Substitutions in a minibinder against a streptococcal PTS EIIA component

The target is the EIIA component of a Streptococcus phosphotransferase system (PTS), with this sequence: MVTDLYQYVSNQNFNNRQEVYGYLASQIDSQTLSQQEIESKFLEREAMGNIEIAQGVVLPHFEGAINRNKIIIIKPKHTIVDWSDTIVQVDLVIALMLTNGSDKSEVIDFVKNLASDDFIEKLKHKN

The starting design is a helical minibinder of 87 residues: MTELERKKIESYDLLVMYMIELFTLIRAMPMDPDNITPSQLDFLEELKRLFSEISQYLSDEVIGDFNELVAIIEKNKADYFRRKAAN

The site on the target has a nonpolar center, where L59 and L96 lie beside a helix bearing I108, V111, L114 and A115. Charged groups ring this patch: E63 and K104 at one end, near the loop containing N100 and G101, D117 at the other end, and R45 and K112 on the flanks. The binder lays helix 1 across the site and reaches target K112 from helix 3.

All structures and effects on binding described here are computed, and none is measured. Each round makes one substitution in the template, the best design so far, and compares the result with it.

Round 1. D13->Q, in helix 1 of the binder, gives a large predicted loss. The aspartate forms a salt bridge with target K104, hydrogen-bonds to the backbone of G101 and rests against E63 and N100. Glutamine only lies against G101. Removing the charge should ease repulsion from target E63, but that relief appears small beside the polar interactions given up.

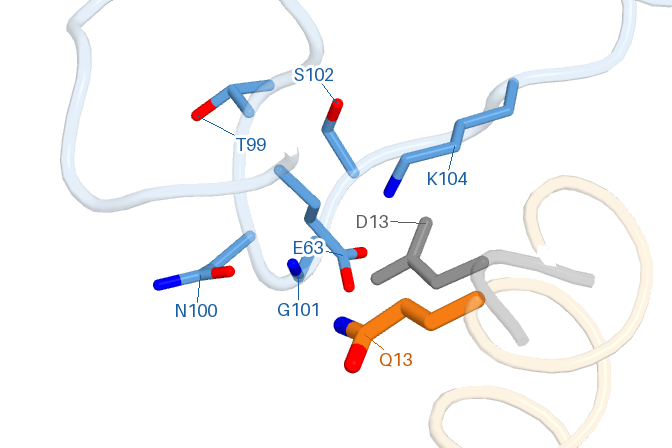
D13->Q near target E63, N100, G101 and K104, with the old side chain in gray, the new one in orange and target residues in blue. Each close-up shows one of several predicted models, with close polar atoms joined by dashes; only those that persist from model to model count as bonds in the text.

Round 2. With I20->V, predicted affinity is essentially unchanged. This binder position, in the middle of helix 1, faces target H61, L96 and V111, and valine reaches the same residues as isoleucine. Both side chains are nonpolar and branched at the beta carbon, so the extra carbon seems dispensable. The template keeps isoleucine.

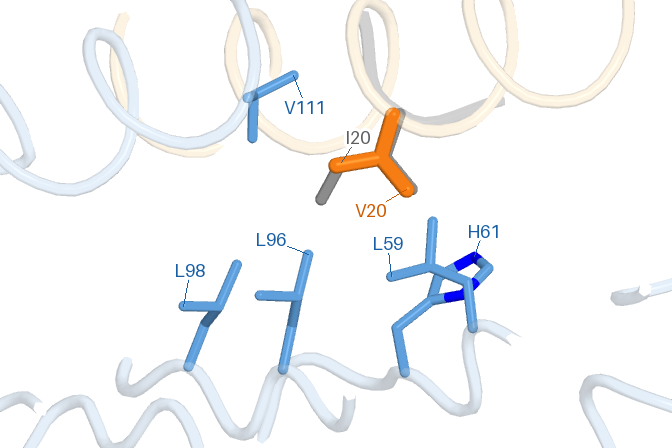
I20->V among target L59, H61, L96, L98 and V111.

Round 3. V16->A is expected to reduce affinity. Binder V16, one helical turn from I20, touches target K104 and I108, whereas alanine reaches K104 alone. A single methyl group probably leaves this edge of the nonpolar patch poorly covered.

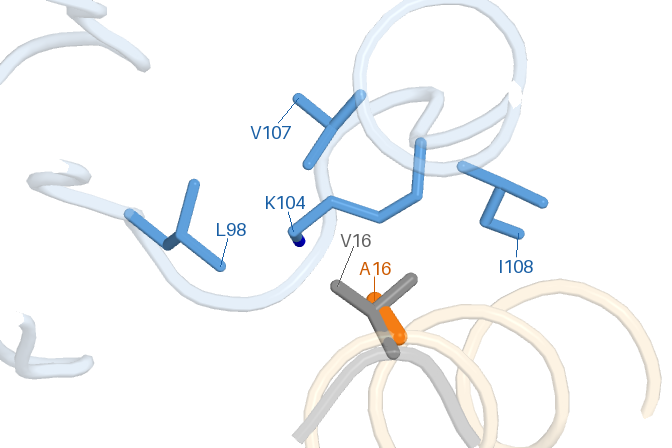
V16->A beside target L98, K104, V107 and I108.

Round 4. M31->L comes out level in the prediction. At the far end of helix 1, methionine leans on target E52; leucine does so too and also meets A54. The two side chains are similar in size and character, and the added contact brings no evident advantage, so methionine stays.

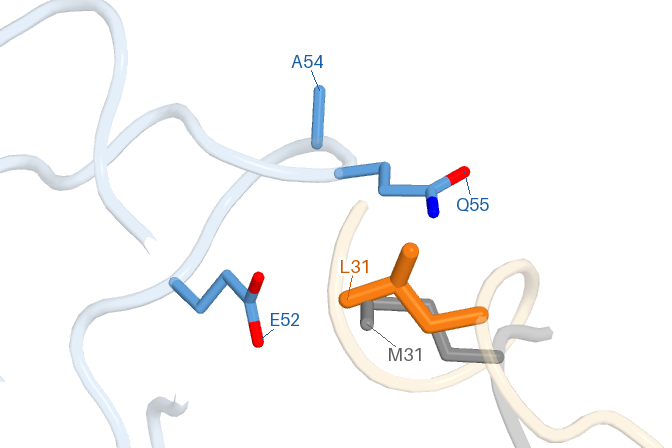
M31->L next to target E52, A54 and Q55.

Round 5. Predicted affinity is lower with D13->N. Asparagine has nearly the shape of aspartate without its charge. It hydrogen-bonds to the backbone of target S102 and K104, but the K104 salt bridge and the bond to G101 disappear. Neighboring contacts shift as well: binder M17 trades target F62 for L98 and K104, and binder V16 leaves target I108. The neutral amide apparently cannot replace what the carboxylate supplies.

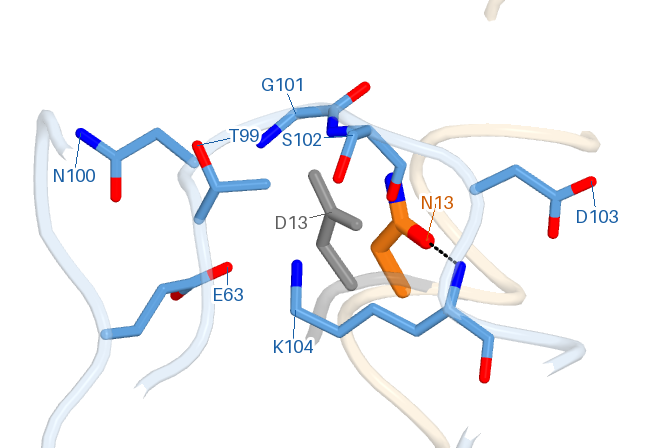
D13->N with target E63 and the stretch from T99 to K104.

Round 6. E21->F comes out far behind in the prediction. On the flank of helix 1, glutamate pairs with target R45 and hydrogen-bonds to H61. Phenylalanine can do neither and merely grazes H61, while binder F23 loses contact with target I53 and L114. The cost could lie in the missing polar bonds or in a bulky ring that disturbs the seating of the helix; this round alone cannot separate the two.

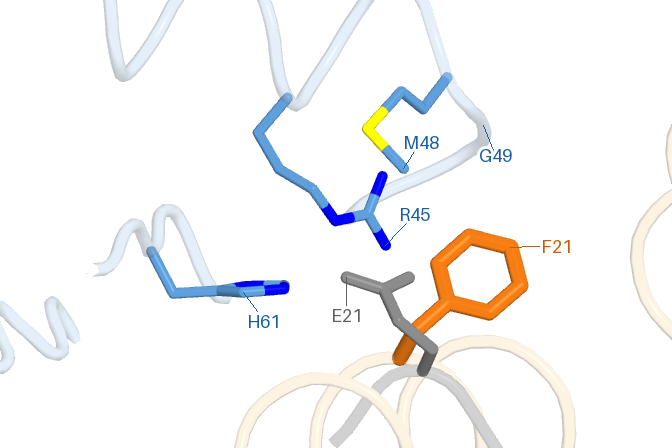
E21->F facing target R45, M48, G49 and H61.

Round 7. D13->K is expected to reduce affinity greatly. Lysine might in principle pair with target E63, but it touches only N100, and the links to K104 and G101 are gone. Binder I9 and M17 also lose their contacts with target G101 and F62, respectively. A long, positive side chain is probably a poor neighbor for target K104.

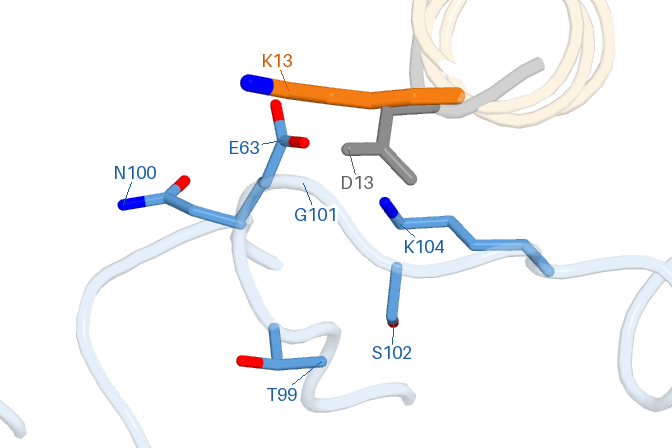
D13->K near target E63, N100, G101 and K104.

Round 8. F23->V gives a large predicted gain. The phenylalanine, in helix 1, spreads over target I53, L59, L114 and A115, while valine sits more compactly against V111 and L114. Binder R27, one turn along, acquires a hydrogen bond to the backbone of target I53. A plausible reading is that the ring is too large for this spot and a smaller nonpolar group lets the helix settle. The V23 variant becomes the template.

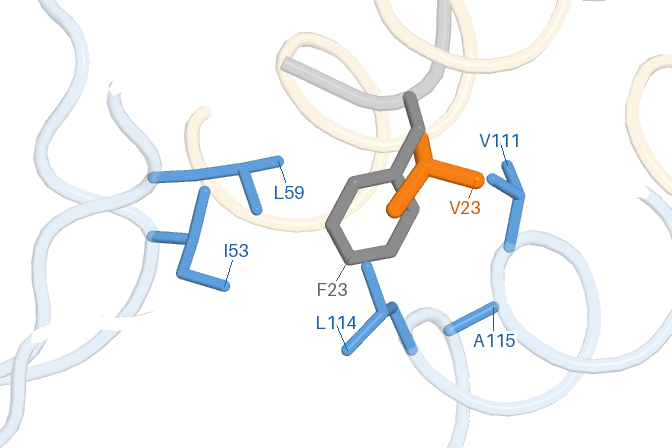
F23->V among target I53, L59, V111, L114 and A115.

Round 9. On the new template, D13->A comes out behind in the prediction. Alanine touches target G101 but offers neither a hydrogen bond to its backbone nor a charge for K104. Binder V16 picks up target V107, and binder I9 slips off G101. As with asparagine, the missing carboxylate is the likely cause.

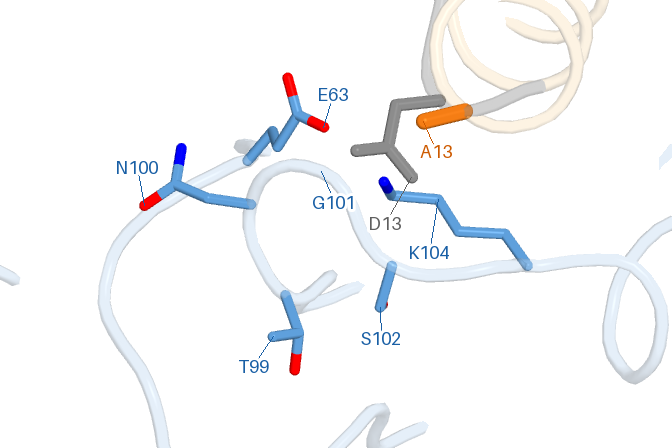
D13->A beside target E63, N100, G101 and K104.

Round 10. I20->V, now in the presence of binder V23, again leaves predicted affinity about the same. Either side chain contacts target H61, L96 and V111. Shrinking the nearby residue thus seems to create no new need for bulk at position 20, and isoleucine is retained.

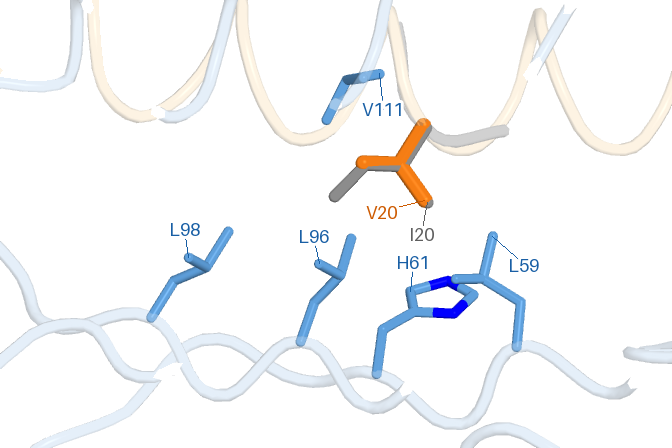
I20->V with target L59, H61, L96, L98 and V111 around it.

Round 11. V16->M produces neither a predicted gain nor a loss. Methionine keeps the contacts of valine with target K104 and I108 and extends to L98, V107 and V111; elsewhere, binder E68 forms a salt bridge with target K112. The cost of ordering a flexible chain may offset the wider coverage, though the contacts alone do not explain the tie. Valine remains.

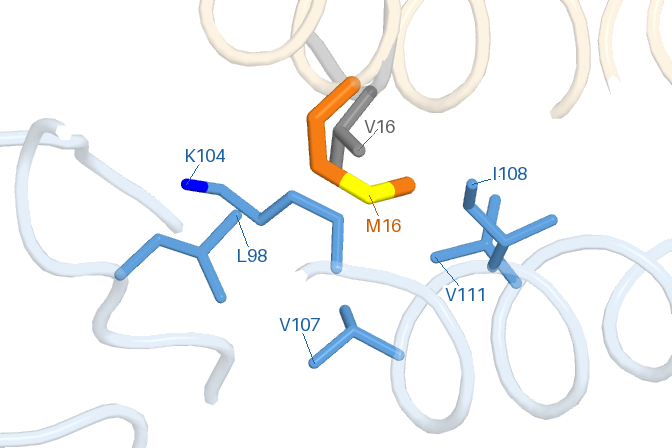
V16->M among target L98, K104, V107, I108 and V111.

Round 12. V16->Y brings a predicted loss. Tyrosine meets target K104 and I108, just as valine does, so a change of partners cannot account for the result. Taken with alanine and methionine, it suggests that binder position 16 suits an aliphatic group larger than a methyl and accommodates a rigid, polar-tipped ring less well.

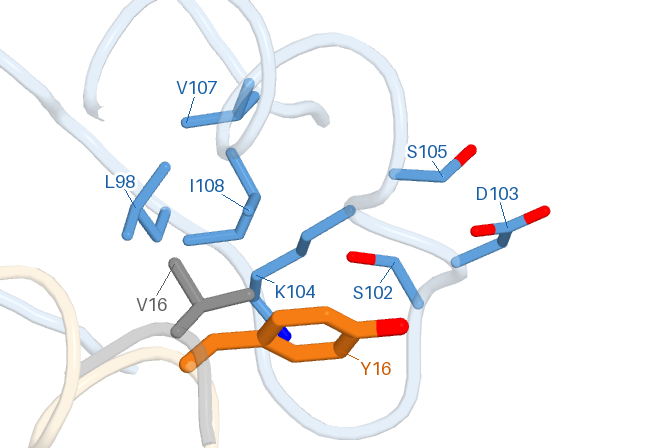
V16->Y near target L98, K104, S105, V107 and I108.

Round 13. Predicted affinity is much lower with D13->H. Histidine is well connected, with hydrogen bonds to target E63 and the backbone of N100 and a contact with K104, yet it lacks the salt bridge and the G101 bond. Glutamine, lysine and histidine all cost more than asparagine or alanine, which suggests that extra size beside this loop adds to the penalty for losing the negative charge.

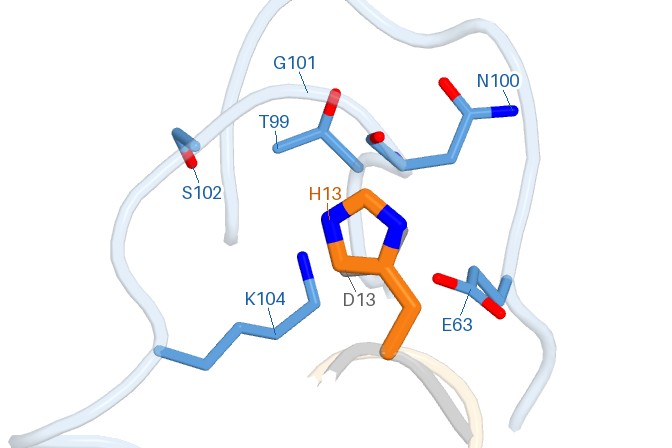
D13->H alongside target E63, N100, G101 and K104.

Round 14. R27->K is expected to leave affinity much as it is. The arginine, late in helix 1, pairs with target D117 and hydrogen-bonds to the backbone of I53, L114 and A115. Lysine gives up those backbone bonds but keeps the salt bridge and lies against I53 and A115. A positive charge on a long stem appears sufficient. The template keeps arginine.

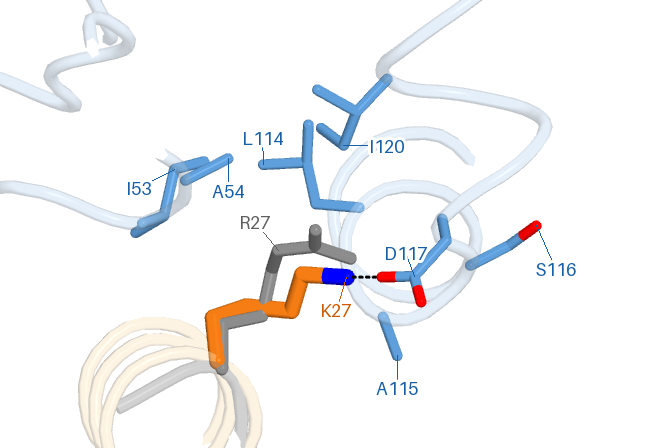
R27->K among target I53, L114, A115 and D117.

Round 15. L69->A, in helix 3 of the binder, gives a large predicted loss. Leucine only brushes target A115, and alanine only brushes K112, so direct contacts explain little. The leucine may instead support the packing of the binder's own helices. In keeping with some rearrangement, binder Y12 and L15 gain contacts with target S105 and I108, and binder D65 comes near the like charge of target D109.

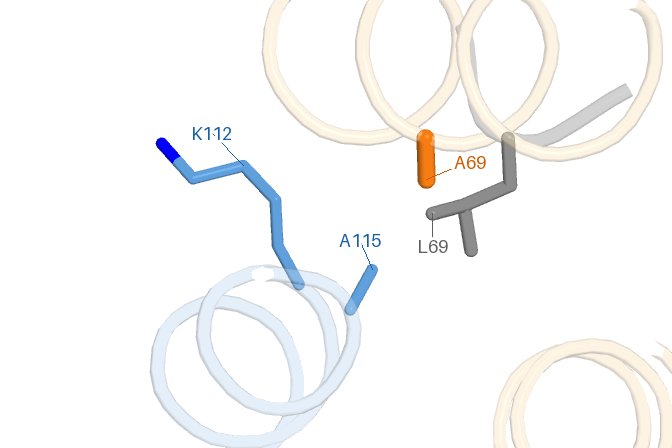
L69->A opposite target K112 and A115.

Round 16. E21->S comes out even in the prediction. Serine abandons target R45 and H61 and makes no lasting contact of its own. In helix 3, binder E68 gains a salt bridge with target K112, while binder D65 approaches target D109. Since the glutamate's bonds can go at little cost, the loss with phenylalanine more likely reflects the bulk or nonpolar character of the ring. Glutamate stays.

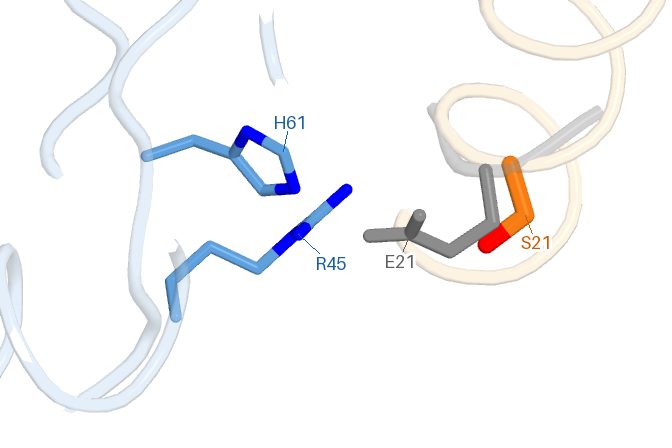
E21->S facing target R45 and H61.

Round 17. P30->K is expected to enhance affinity. Proline, near the end of helix 1, has no stable contact with the target. Lysine forms a salt bridge with target D117 and a hydrogen bond to the backbone of A115. Farther away, binder Y12 gains hydrogen bonds to the backbone of target K104 and S105, and binder I9 leaves target G101. The added positive charge probably helps, and replacing proline may also relax the helix. K30 joins V23 in the template.

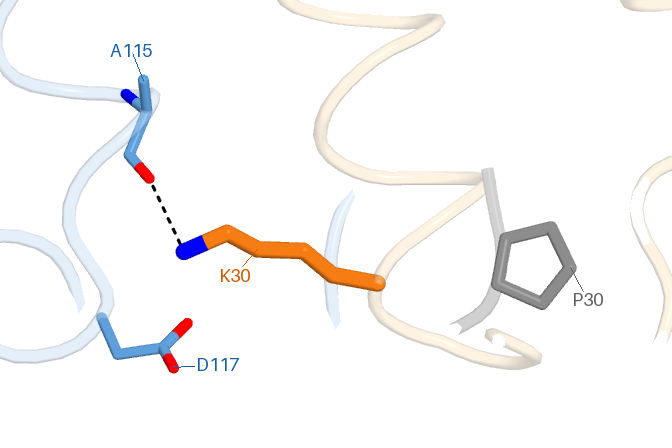
P30->K near target A115 and D117, with the old binder laid onto the new pose.

Round 18. Repeated on this template, D13->A is again a predicted loss. Alanine only skims target E63, G101, S102 and K104, without the salt bridge or backbone bond of aspartate. Binder Y12 also loses its hydrogen bonds to target K104 and S105, so the aspartate may help hold its neighbor in place. The lysine at the other end of the helix does not make it redundant.

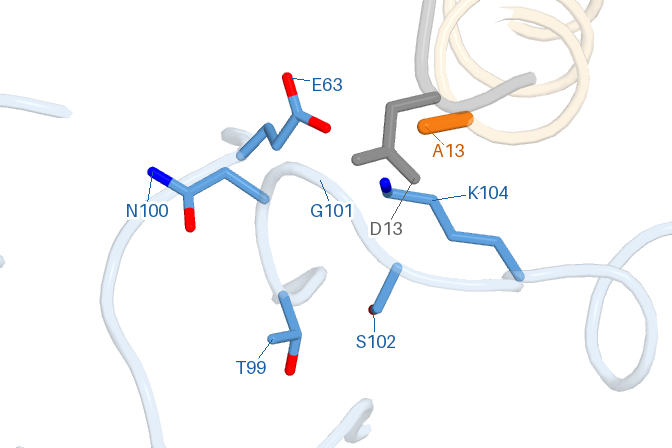
D13->A with target E63, G101, S102 and K104 nearby.

Round 19. L69->M makes no appreciable difference to predicted affinity. In this template the leucine rests against target K112, while methionine makes only glancing contact with V111 and K112. Tolerance of methionine, set against the loss with alanine, fits a need for nonpolar bulk within the binder more than for a particular target contact. Leucine is kept.

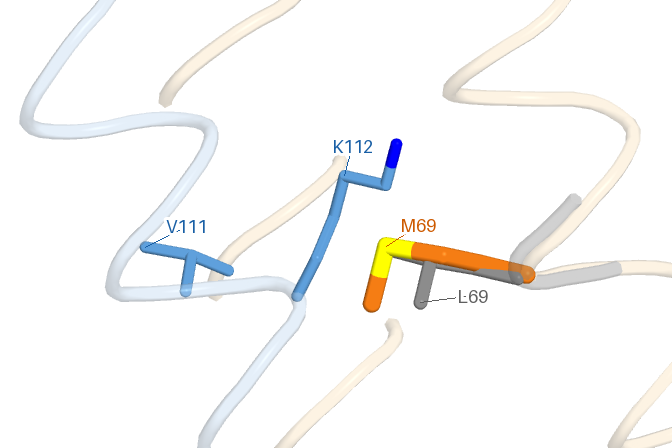
L69->M beside target V111 and K112.

The best design overall carries F23->V and P30->K and comes out far ahead of the start in the prediction, with a confidently modelled interface. Its sequence is: MTELERKKIESYDLLVMYMIELVTLIRAMKMDPDNITPSQLDFLEELKRLFSEISQYLSDEVIGDFNELVAIIEKNKADYFRRKAAN

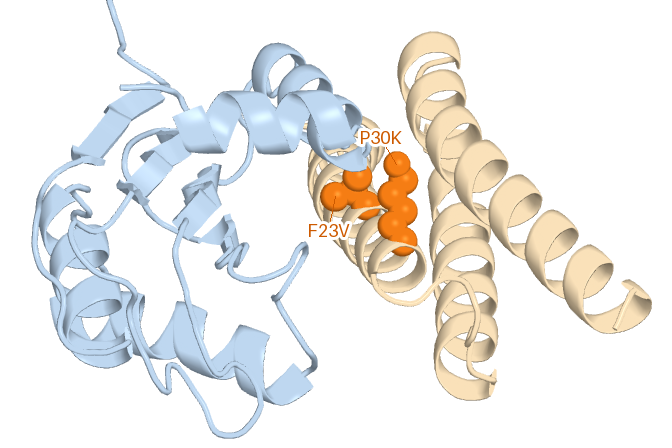
The whole final complex, with the target in pale blue, the binder in pale orange and the side chains from F23->V and P30->K as orange spheres.

Against this target, the predictions favor a helix with a compact aliphatic middle and complementary charges at either end. In the middle, binder position 16 suits valine or methionine against target K104 and I108, and position 20 suits isoleucine or valine against H61, L96 and V111. Binder position 23 does far better with valine than with phenylalanine beside target V111, L114 and A115. Fit appears to matter more than how many residues a side chain touches.

At one end, aspartate at binder position 13 is favored over every replacement tried, probably because it is short and engages both target K104 and the G101 backbone. At the other, the predictions favor positive residues around target D117: arginine or lysine at binder position 27, and lysine at 30. Binder position 21 accepts glutamate or serine, and position 69 calls for a sizeable nonpolar residue such as leucine or methionine. The choices to avoid in the binder are the aromatic rings tried at 16, 21 and 23, alanine at 16 or 69, and loss of the carboxylate at 13, especially to a larger side chain.